# Fitting a minibinder to an archaeal exosome protein

The binder covers a stretch of β-strands, with neighboring loops and a short helical segment, on an exosome protein from a Candidatus Bathyarchaeota archaeon. This surface mixes aromatic and aliphatic side chains with arginines and histidines.

Target sequence: MISYVEIRAFAHATEDVDKVVQAVKNLLPQQASEELVFKKTSLKGHHGNPIVLVETKIQGKTMIKAFVERLSSGLSTLDREFLSRNFEQHVRKGSLYLRFDKQSAFMGELRFGSADPLHLRVGFKTGKREEMMKILRELGVLS

Starting binder, 63 residues: QKKRKYTPYDWWPMEDKILEILQNPEKYSKRSLSRAQYYLDKLANGEADPESMDEFVKEEEAQ

All structures and binding effects here come from computation, not experiment. Each design makes swaps in the reference, the best binder so far.

## Design 1: E15L and D41E

Problem: Gain, loss or no change from E15L with D41E?

Solution: No change is predicted. In the binder's first helix, L15 trades a salt bridge to target R8 and a hydrogen bond to H119 for packing on R8 and F10. In the second helix, E41 keeps the bond to the target's H46 backbone and exchanges N49 for H47. The starting binder remains the reference.

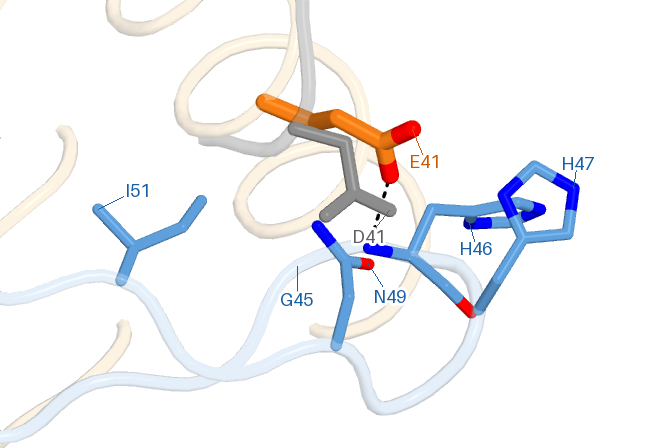
D41E beside target H46, H47 and N49, with the old side chain gray, the new one orange and target residues blue. Each close-up shows one of several predicted models, with close polar atoms joined by dashes; the discussion ignores those that don't recur across predictions.

## Design 2: L19I and S34D

Problem: Is the L19I/S34D variant a weaker or stronger partner?

Solution: Apparently neither, in the model. Isoleucine covers target R8, F10 and L53 just as leucine does, and D34 still bonds to target H46, now through backbone. Neither swap is kept.

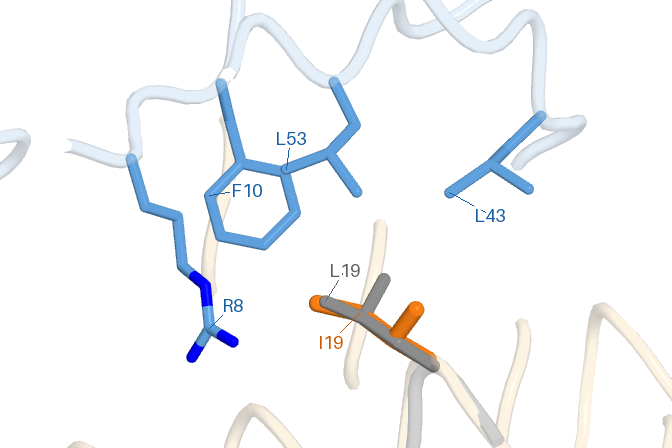
L19I with target R8, F10 and L53.

## Design 3: Y9L and L43E

Problem: Could Y9L with L43E weaken the interaction?

Solution: Unlikely; it is expected to stay similar. L9 retains most of tyrosine's packing, including target R92 and Y97, and binder E43 still rests on target F10. The reference stands.

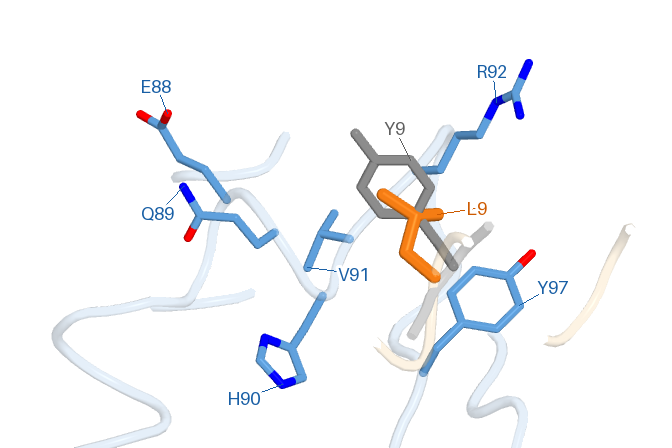
Y9L with target Q89, H90, R92 and Y97.

## Design 4: D16E and L22E

Problem: How does D16E with L22E fare against the reference?

Solution: About equally, by prediction. The longer acid at 16 preserves the salt bridge to target R8. E22 adds a hydrogen bond to the target's K44 backbone, but binder Q37 loses its own bond there. Both swaps are dropped.

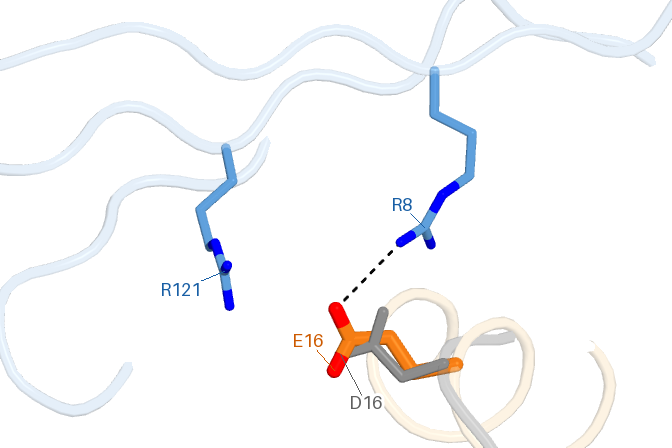
D16E with target R8 and R121.

## Design 5: D16Y and D41F

Problem: If I introduce D16Y and D41F, does binding go down?

Solution: Yes, predicted binding drops sharply. The model cannot place this binder reliably, so its new contacts are unknown. Losing the acids that engage target R8, H46 and N49 is a plausible cause.

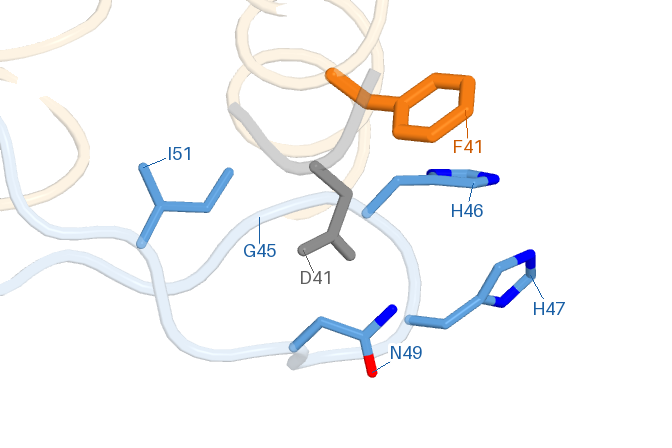
D41F with target G45, H46 and N49.

## Design 6: W11E and W12Q

Problem: Gain, loss or no change from W11E with W12Q?

Solution: A predicted loss. Binder W12 lies against target E6, R8, Y97, H119, L120 and R121, whereas glutamine packs only on Y97. E11 turns packing on target R99 into a salt bridge, which seemingly cannot make up for the missing rings.

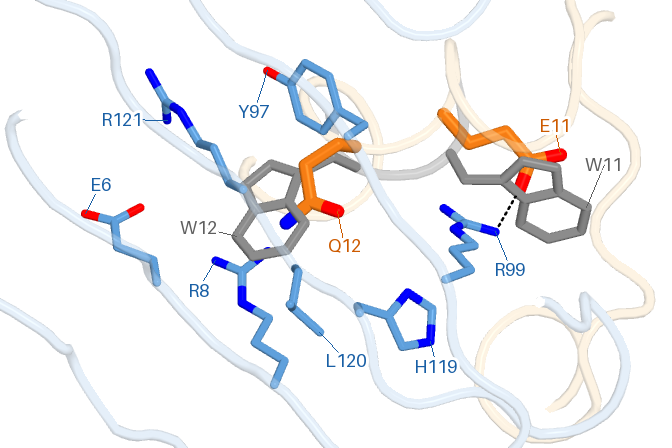
W11E and W12Q with target R8, Y97, R99 and H119.

## Design 7: P8S and D41E

Problem: Is the P8S/D41E variant a weaker or stronger partner?

Solution: Stronger, the model suggests, and it becomes the reference. S8 keeps proline's contact with target Y97 but packs less widely. E41 bonds to the target backbone at both H46 and H47. Its extra reach may help, but D41E also appears in neutral design 1, so the credit is uncertain.

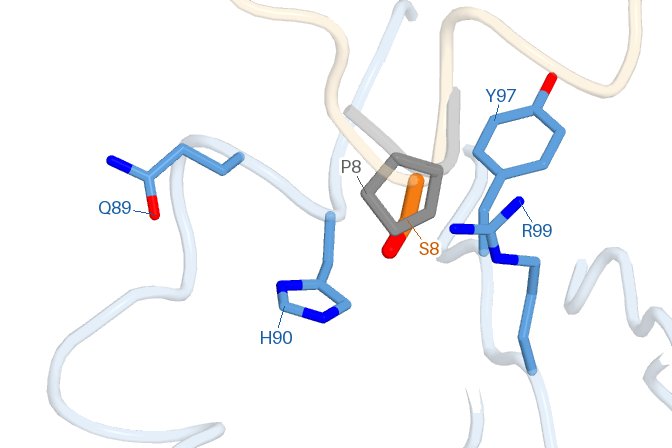
P8S with target H90, Y97 and R99.

## Design 8: W11Q and A44H

Problem: Could W11Q with A44H weaken the interaction?

Solution: Yes, it is predicted to. Q11 replaces ring packing on target R99 with a hydrogen bond and touches H119. The bulkier H44 leaves target I51 for F10 and D116, while binder contacts with Q89, R8 and H46 thin out. Either swap could be responsible.

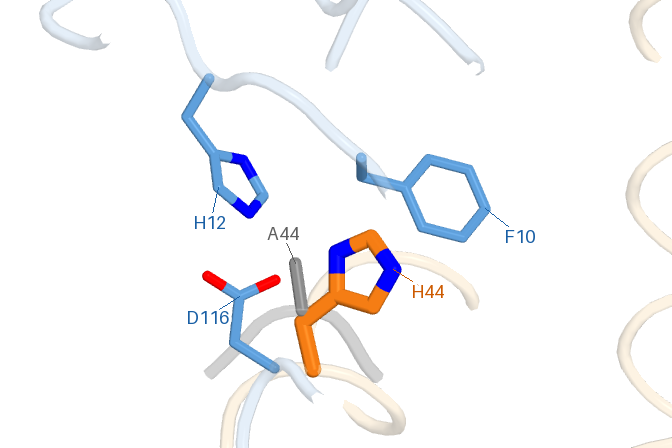
A44H with target F10, H12 and D116, the old binder laid onto the new pose.

## Design 9: E15Q and N45L

Problem: How does E15Q with N45L fare against the reference?

Solution: It fares better in the model, and both swaps carry forward. Q15 gives up the salt bridge but hydrogen-bonds to target R8 and H119 and packs on F10. L45 settles against target H12, which asparagine only grazes. Binder E41 also gains bonds to H12 and N49. These changes may share the credit.

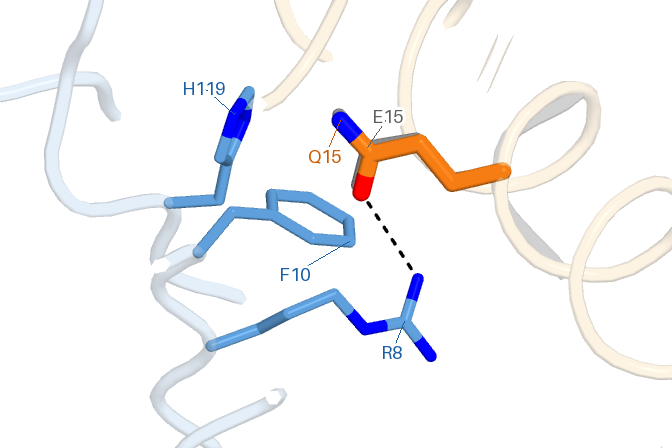
E15Q with target R8, F10 and H119.

## Design 10: S8P and W11H

Problem: If I introduce S8P and W11H, does binding go down?

Solution: Yes, computed binding falls steeply. P8 regains packing on target H90 but loses serine's hydrogen bond to R99. The smaller ring of H11 leaves target R99 for H119. This pair alone cannot show which swap matters.

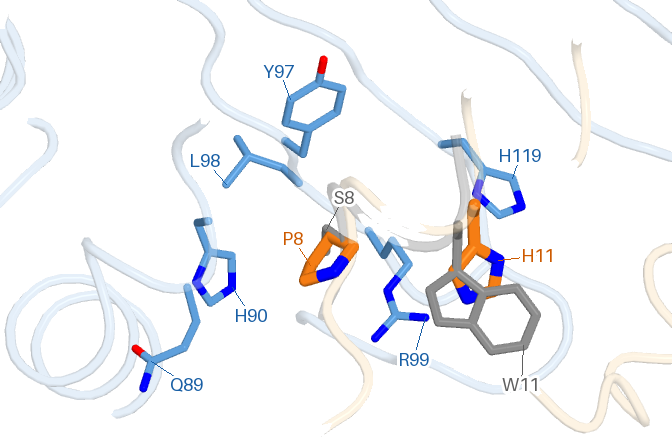
S8P and W11H with target H90, Y97, R99 and H119.

## Design 11: W11H and E51Q

Problem: Gain, loss or no change from W11H with E51Q?

Solution: A large predicted loss. H11 scarcely reaches target R99, where tryptophan packs. Binder position 51, in the third helix, makes no lasting target contact with either side chain. Suspicion falls on W11H, shared with design 10.

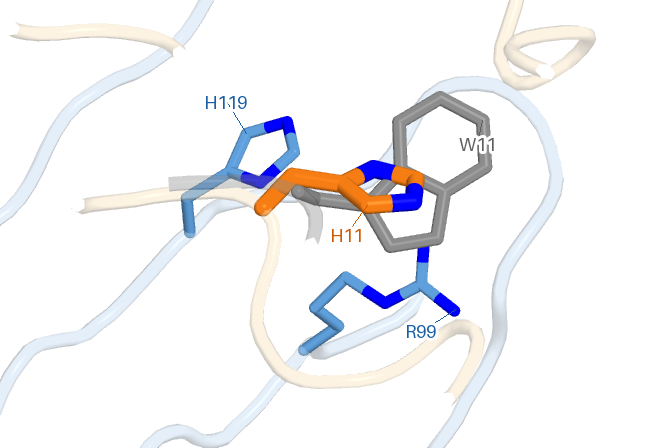
W11H with target R99 and H119.

## Design 12: S8P and E51Q

Problem: Is the S8P/E51Q variant a weaker or stronger partner?

Solution: Stronger, by prediction, making it the new reference. P8 packs on target H90, Y97 and R99, binder W11 gains contact with H119, and Q51 stays off the interface. The contacts do not clearly explain the gain. Still, each swap appears in a steep loss alongside W11H, which strongly implicates that histidine.

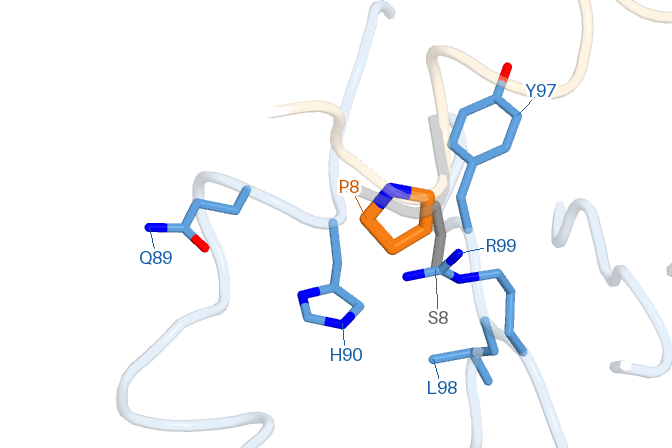
S8P with target H90, Y97 and R99.

## Design 13: E41L and L45H

Problem: Could E41L with L45H weaken the interaction?

Solution: Yes, it is expected to weaken it greatly. L41 packs on target H46, N49 and I51 but cannot supply glutamate's hydrogen bonds to H12, N49 and the H46 backbone. H45 keeps contact with target H12, so the lost bonds seem the likelier cause.

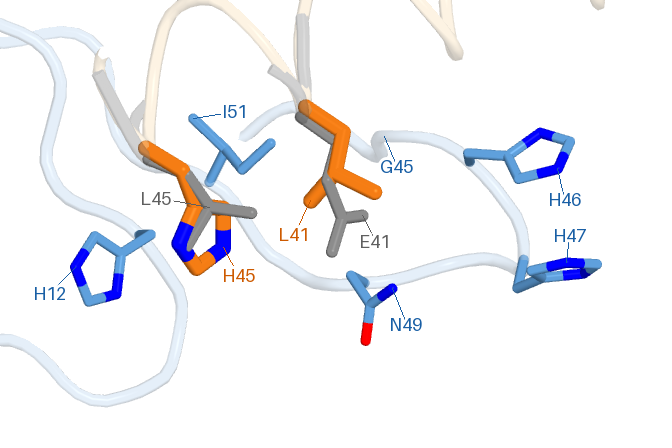
E41L and L45H with target H12, H46, N49 and I51.

## Design 14: Q15D and A44H

Problem: How does Q15D with A44H fare against the reference?

Solution: Much worse, in the model. The shorter D15 hardly meets target R8 and loses glutamine's hydrogen bonds. H44 bonds to target H12 and D116 but leaves I51, and binder E41 loses its bond to H12. Short reach at 15 and crowding at 44 may both contribute.

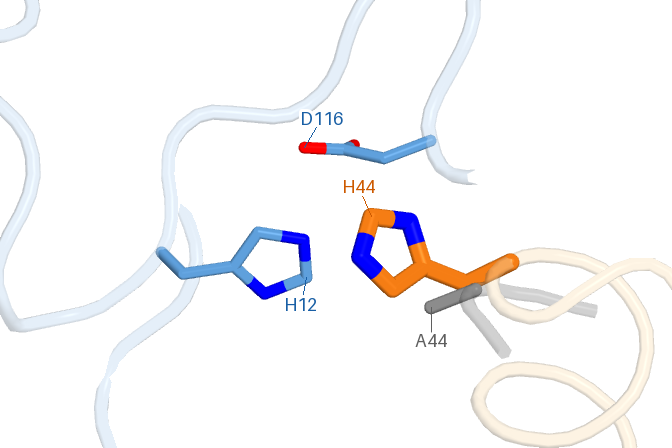
A44H with target H12 and D116, the old binder laid onto the new pose.

## Design 15: W12F and A44T

Problem: If I introduce W12F and A44T, does binding go down?

Solution: Yes, predicted binding drops. F12 keeps most of tryptophan's contacts but misses target E6. T44 adds packing on target F10, while binder E41 again loses its bond to H12. Even these modest size changes may disturb the fit.

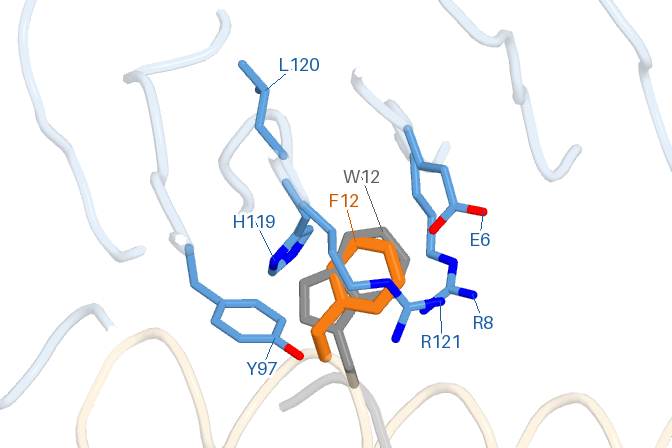
W12F with target E6, R8, Y97 and H119.

## Design 16: Y38W and A44E

Problem: Gain, loss or no change from Y38W with A44E?

Solution: A large predicted loss. W38 rests on target H46 as tyrosine does. E44 brings bulk and charge against target F10, H12 and I51 without forming a salt bridge, probably a poor match. Binder P8 also loses contact with Y97 and R99.

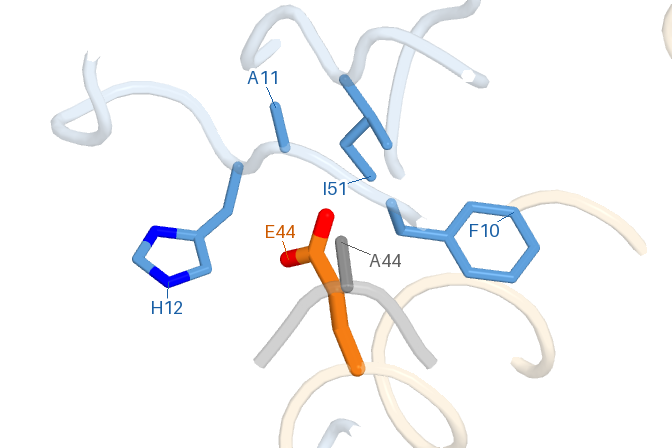
A44E with target F10, H12 and I51.

## What this target wants

The best binder is design 12, which carries E15Q, D41E, N45L and E51Q, with proline restored at 8. It is predicted to bind far better than the start, with a confidently modelled interface.

Final binder: QKKRKYTPYDWWPMQDKILEILQNPEKYSKRSLSRAQYYLEKLALGEADPQSMDEFVKEEEAQ

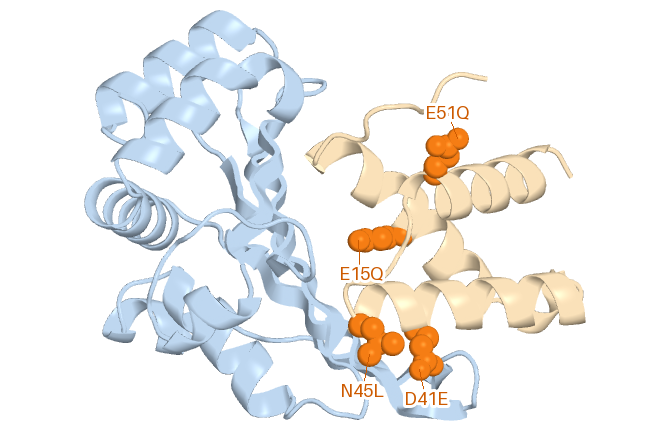
The final complex, target pale blue and binder pale orange, with side chains that differ from the start as orange spheres.

Because the swaps come in pairs, preferences at single positions are inferences.

In the binder's first helix, the predictions favor tryptophan at 12, spanning target R8, Y97 and H119, and at 11, near R99 and H119. They favor glutamine at 15, long enough to bond to target R8 and H119, and an acid at 16 for R8. Positions 8, 9 and 19 supply packing and appear more forgiving.

In the second helix, they favor glutamate at 41 to hydrogen-bond with target H12, H46 and N49. Around it, the binder's L40 covers target F10, L43 and I51, a small alanine at 44 fits against H12 and I51, and leucine at 45 rests on H12.

Avoid shrinking either tryptophan, shortening position 15 to aspartate, placing a hydrophobic side chain at 41 or enlarging 44. Every design with one of those changes is predicted to bind less well than its reference.